Interviewer: How does a binder grip a site where greasy side chains lie among charges and exposed backbone groups? That is the problem posed by this Bacteroidota VapC family toxin, from a type II toxin-antitoxin system.

The target is: MSNYLLDTHVALWLLFDVDKIPNSTLQEIKNLDNEIYISAVSFWEISIKYSLNKLDLNKLNVSELPQIFKEQGYKLLPLNVDDTASFWELKSVYHKDPFDRILIWQAIKNNFTLISNDVNMSPYRTEGLQLIW

The starting nanobody is: QVQLVESGGGSVQPGESLRLSCQASGRLSFFFSMAWYRQAPGKQRELVARIKNSGDTEYGDSAWGRFTISRDNTRNTVYLQMTSLNVEDTAVYYCNGNLYYSRRHPGGDDYWGRGTQVTVSS

Designer: The structures and binding changes are all computed predictions, not measurements. Numbering is sequential along each chain, without an antibody scheme. Each round makes substitutions in the incumbent, the best binder so far.

Interviewer: Take L28I/L99G. L28 in CDR1 grazes target I68 and Q72, and L99 in CDR3 grazes Q72. Does the pair strengthen or weaken the complex?

Designer: It greatly weakens the predicted complex. No reliable pose emerges, and such faint contacts don't explain the loss. Glycine may loosen CDR3.

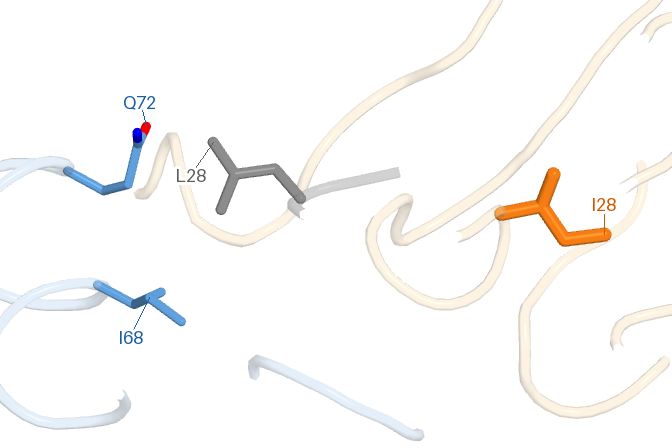
L28I overlaid on the earlier pose near target I68 and Q72, with the old side chain gray, the new one orange and target residues blue. Only one of the repeated predictions is pictured each time, with dashes for its possible hydrogen bonds; a bond that most other predictions lack is treated as absent in the text.

Interviewer: F31 in CDR1 rests against target L15, F16, L60 and I68, while K52 in CDR2 forms a salt bridge with target D19. Would ordering F31W/K52Y give me a better binder?

Designer: No, a far worse one is predicted, with no dependable placement. Tyrosine lacks the bridging charge, and tryptophan may crowd the hydrophobic patch.

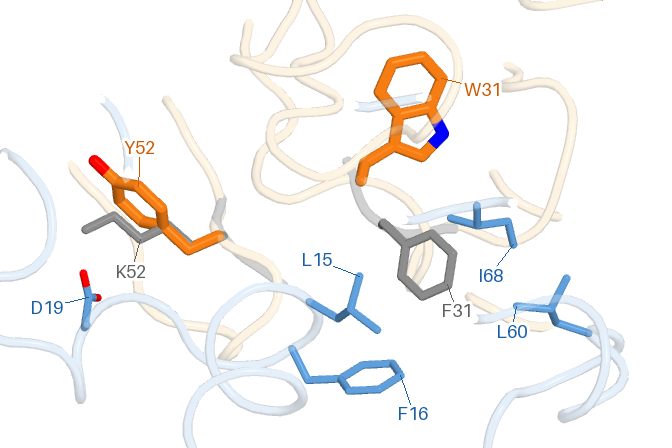
F31W/K52Y overlaid on the earlier pose, with target L15, F16, D19, L60 and I68.

Interviewer: Y101 in CDR3 nestles among target L14, L15, I68, F69 and Q72, with a backbone hydrogen bond to Y74. Binder S54 skims target F16, D17 and D19, and binder D109 skims Q72. Is S54D/Y101F/D109N harmful or helpful?

Designer: Very harmful in the prediction, which leaves the pose uncertain. The new aspartate may repel the target's acids, though the other substitutions could contribute.

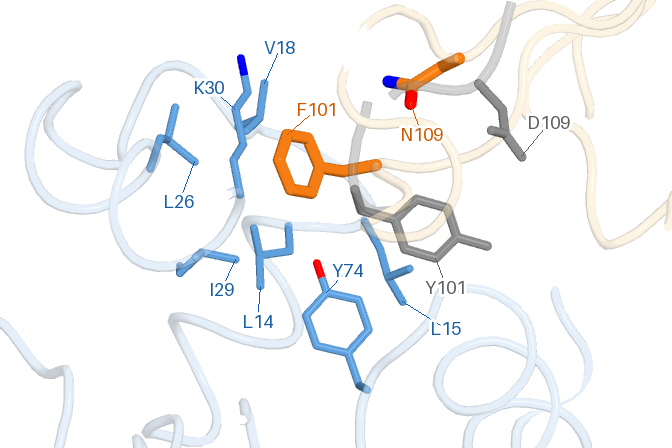
Y101F/D109N, with target L14, L15, V18, L26, I29, K30 and Y74.

Interviewer: R103 in CDR3 hydrogen-bonds to the target backbone at I29, N31, N34, Q72 and G73, and lies against L32, I36 and Y74. Its neighbor R104 brushes target L32, E71 and Q72. Would R103Y/R104Y be a stronger or weaker candidate?

Designer: Much weaker, it seems from the model, with no convincing pose. Tyrosine probably cannot reproduce the way arginine donates hydrogen bonds in several directions.

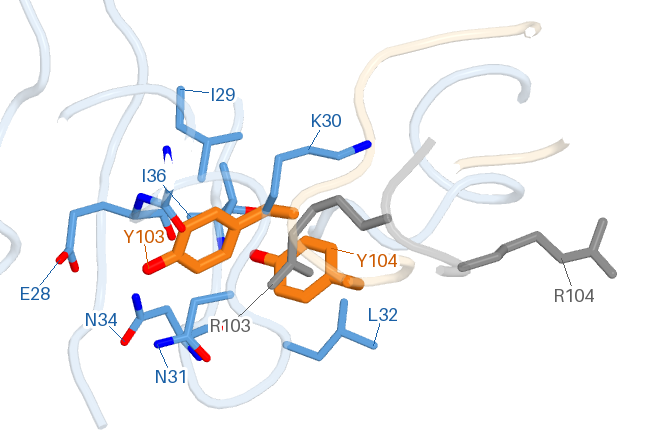
R103Y/R104Y overlaid on the earlier pose, near target I29, N31, L32, N34 and I36.

Interviewer: F31V/G107Y changes the ring on the hydrophobic patch and a CDR3 glycine that just reaches target K30. Is it stronger than the incumbent?

Designer: No, it is predicted to be weaker. V31 keeps only target F16, Y107 finds no lasting partner, and binder S102 loses its backbone bond to target K30, although binder F30 gains target K59. Valine may be too short to span the patch.

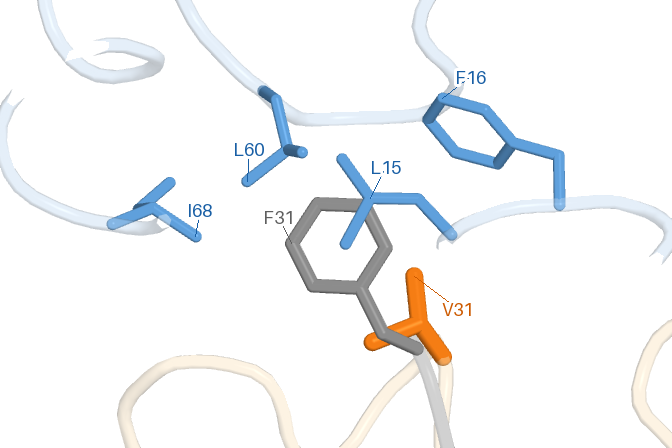
F31V, with target L15, F16, L60 and I68.

Interviewer: Y100 in CDR3 leans on target V18 and L26, with a backbone bond to K30. Does F31L/Y100G/R103N, which also alters the patch contact and the arginine's network, strengthen or weaken the complex?

Designer: It sharply weakens the modelled complex, leaving no trustworthy pose. Glycine offers no side chain to pack, and asparagine probably lacks arginine's reach. Leucine's effect cannot be separated out.

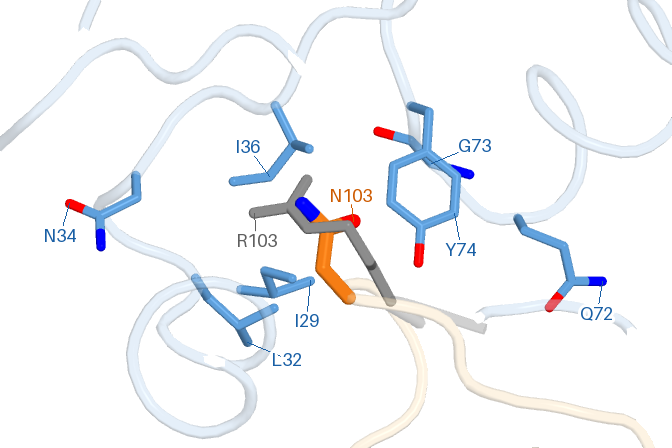
R103N, with target I29, L32, N34, I36, Q72, G73 and Y74.

Interviewer: In CDR1, F30 touches target N58, and F31 still covers L15, F16, L60 and I68. Would ordering F30Y/F31I give me a better binder?

Designer: Yes, a better predicted binder, and it becomes the incumbent. Y30 makes a backbone hydrogen bond to target N58 and meets K59 and L60, while I31 holds F16 and L60. The loop may sit better, with isoleucine reaching where valine does not, but neither substitution is isolated.

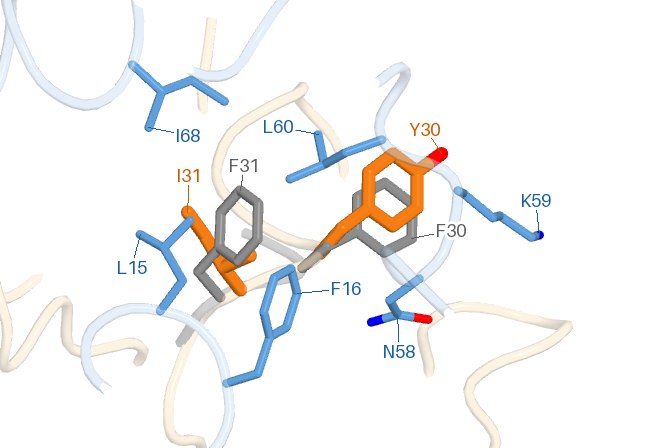
F30Y/F31I, with target L15, F16, N58, K59, L60 and I68.

Interviewer: Y30F/P106N changes that tyrosine along target N58 to L60, plus a CDR3 proline grazing target K30. Harmful or helpful?

Designer: Harmful, the model says. F30 retains only target K59, N106 has no stable contact, and the binder's framework T74 loses its backbone bond to K59. A shift in how CDR1 sits could be responsible, as could losing proline's stiffness.

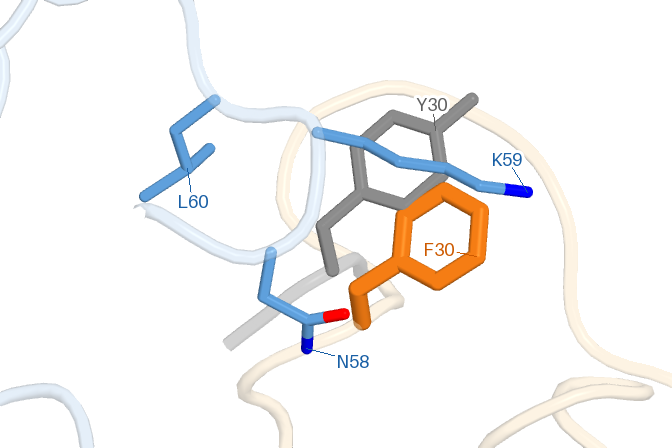
Y30F, with target N58, K59 and L60.

Interviewer: In CDR3, G108 and D109 only skim target K30 and Q72, respectively. Would G108W/D109S be a stronger or weaker candidate?

Designer: Far weaker by prediction, without a credible pose. The contacts don't account for it, but the loop may need glycine's flexibility there.

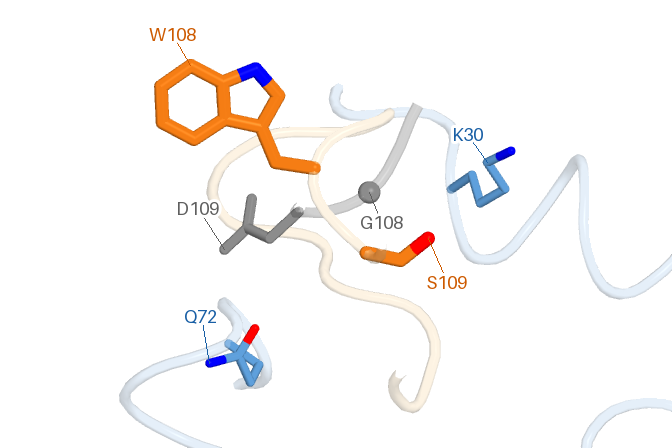
G108W/D109S, with target K30 and Q72.

Interviewer: Binder Y100 now contacts target V18 and K30, and Y101 fills the pocket around L14, L15 and F69. Is Y100L/Y101F stronger than the incumbent?

Designer: No, its computed binding is weaker. L100 keeps V18 but loses the K30 bond. F101 keeps L14 but moves toward target V18, L26, I29 and K30, giving up its backbone bond to Y74. The loop appears to rearrange, and new contacts elsewhere seemingly fail to compensate.

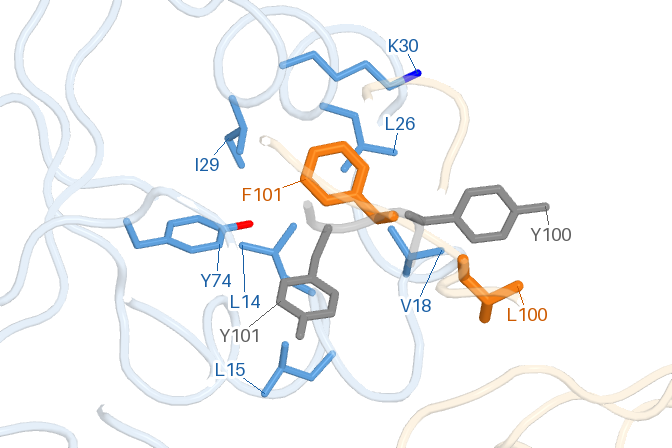
Y100L/Y101F, with target L14, L15, V18, L26, I29, K30 and Y74.

Interviewer: Y101G/R103L/R104L replaces the pocket tyrosine, the backbone-binding arginine and R104, now resting on target Q72. Does it strengthen or weaken the complex?

Designer: It weakens predicted binding severely, and no clear pose survives. Glycine presumably empties the pocket, while leucine's side chain cannot form hydrogen bonds.

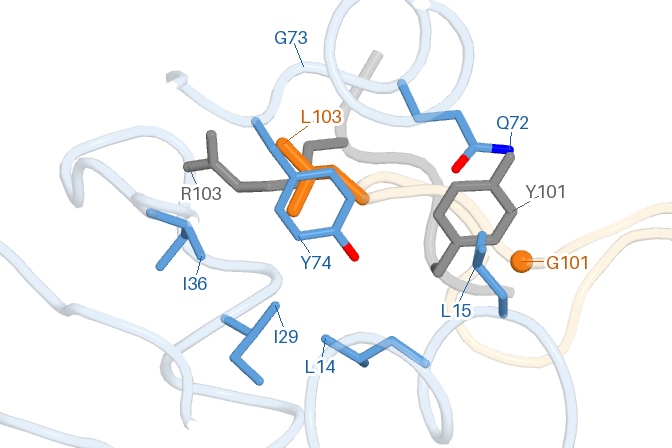
Y101G/R103L, with target L14, L15, I29, I36, Q72, G73 and Y74.

Interviewer: In CDR2, N53 bonds to the backbone of target L15 and touches F16, while binder D56 sits near the similarly charged target D19. Would ordering N53M/D56R give me a better binder?

Designer: Yes, better binding is expected, and both carry forward. M53 lies against target F16 and N58, and R56 forms a salt bridge with D19. Turning repulsion into attraction, together with methionine's packing, plausibly outweighs losing the L15 bond and binder Y30's contact with target L60.

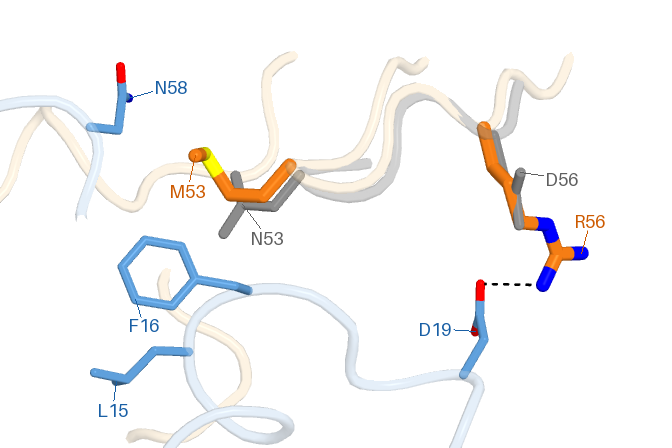
N53M/D56R, with target L15, F16, D19 and N58.

Interviewer: K52S/M53F changes the lysine paired with target D19 and that methionine on F16 and N58. Is it harmful or helpful?

Designer: Harmful, as modelled. F53 keeps those partners and adds the target's own D56, but S52 makes no persistent contact. The lost salt bridge probably costs more than the added packing returns.

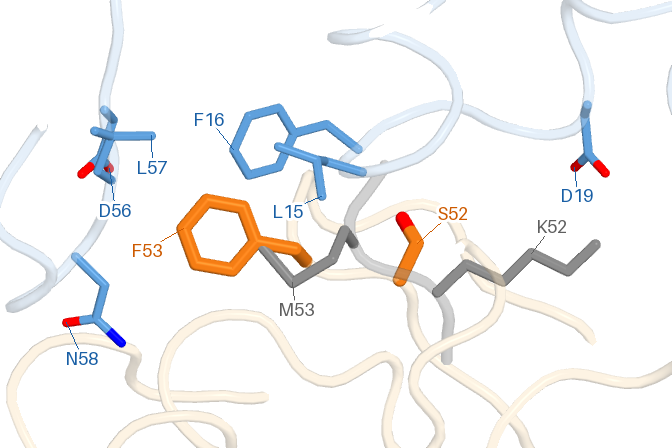
K52S/M53F, with target L15, F16, D19, D56, L57 and N58.

Interviewer: Binder Y30 contacts target N58 and K59, Y101 occupies its pocket, and G107 brushes target K30. Would Y30F/Y101N/G107K be a stronger or weaker candidate?

Designer: Much weaker, the prediction suggests. F30 and K107 keep the earlier contacts. N101 retains the backbone bond to target Y74 but packs against L14 alone, pointing to lost hydrophobic filling as the likely cause.

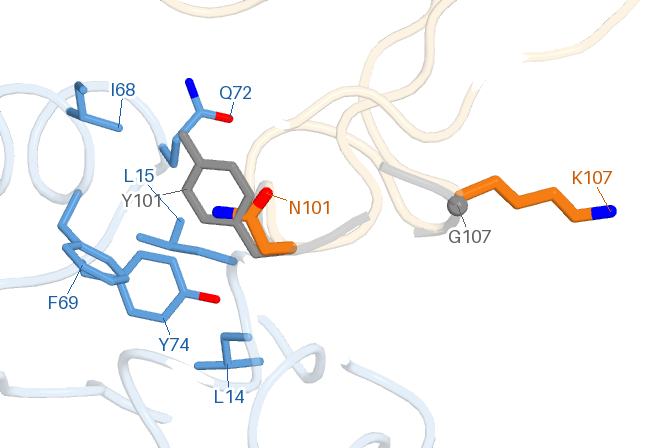
Y101N/G107K, with target L14, L15, I68, F69, Q72 and Y74.

Interviewer: Y101W/R103T changes the pocket residue and the arginine holding the target backbone. Is that variant stronger than the incumbent?

Designer: No, far weaker in the model, which cannot place it reliably. Tryptophan may be too bulky, threonine too short, or both.

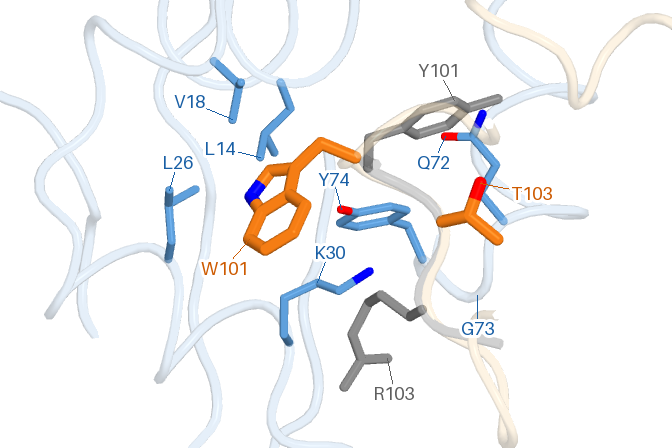
Y101W/R103T, with target L14, V18, L26, K30, Q72, G73 and Y74.

Interviewer: Y30D/Y101L/R104K changes the tyrosine beside target N58 and K59, the pocket tyrosine and the arginine on target Q72. Does it strengthen or weaken the complex?

Designer: It strengthens the predicted complex and becomes the incumbent. D30 keeps the earlier contacts and adds a salt bridge to target K59, which also gains a backbone bond from binder N73. L101 loses target I68 but keeps the rest of the pocket and the Y74 bond. K104 merely grazes target L32, and binder S102 lets go of Q72. The new charge pair may supply the gain while leucine fills the pocket adequately, though their shares are unknown.

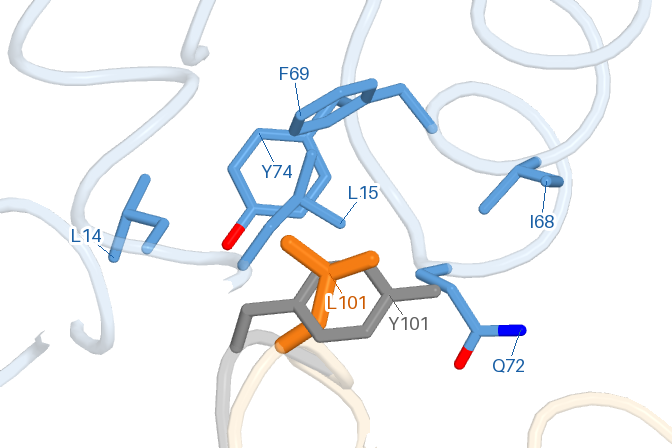
Y101L, with target L14, L15, I68, F69, Q72 and Y74.

Interviewer: Which design is best overall?

Designer: The one carrying F30D/F31I/N53M/D56R/Y101L/R104K. It is predicted to bind far better than the start, with a confidently modelled interface.

Its sequence is: QVQLVESGGGSVQPGESLRLSCQASGRLSDIFSMAWYRQAPGKQRELVARIKMSGRTEYGDSAWGRFTISRDNTRNTVYLQMTSLNVEDTAVYYCNGNLYLSRKHPGGDDYWGRGTQVTVSS

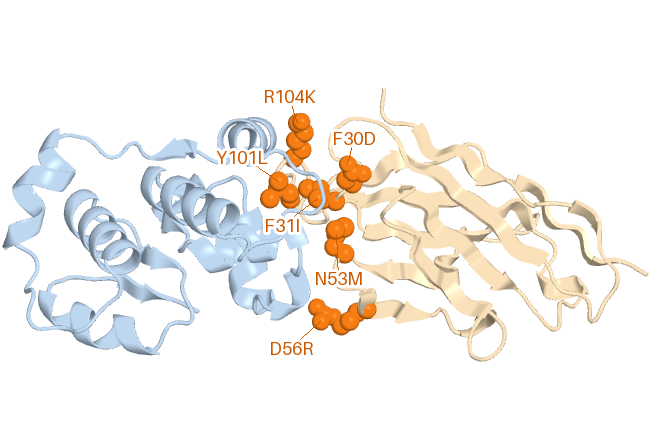
The whole final complex, with the target pale blue, the binder pale orange and side chains that differ from the start as orange spheres.

Interviewer: What does this target want from a binder?

Designer: In CDR3, the predictions favor R103 bonding to the target backbone, Y100 against target V18, L26 and K30, and leucine or tyrosine at 101 in the pocket around target L14, L15 and F69. Around target F16, they favor hydrophobic I31 and M53. They also favor complementary charges: binder K52 and R56 at target D19, with R56 reaching D17, binder D30 at target K59, and binder R27 at target E71.

They disfavor variants that replace R103, remove the charge at 52, keep an acid at 56, or put a tiny, small polar or oversized residue at 101. Even phenylalanine there appears only in losing variants, as do changes to lightly contacting loop residues such as L99 and G108. Because the substitutions come in groups, each preference is an inference, but together the predictions favor a filled pocket, preserved backbone bonds and matched charges around them.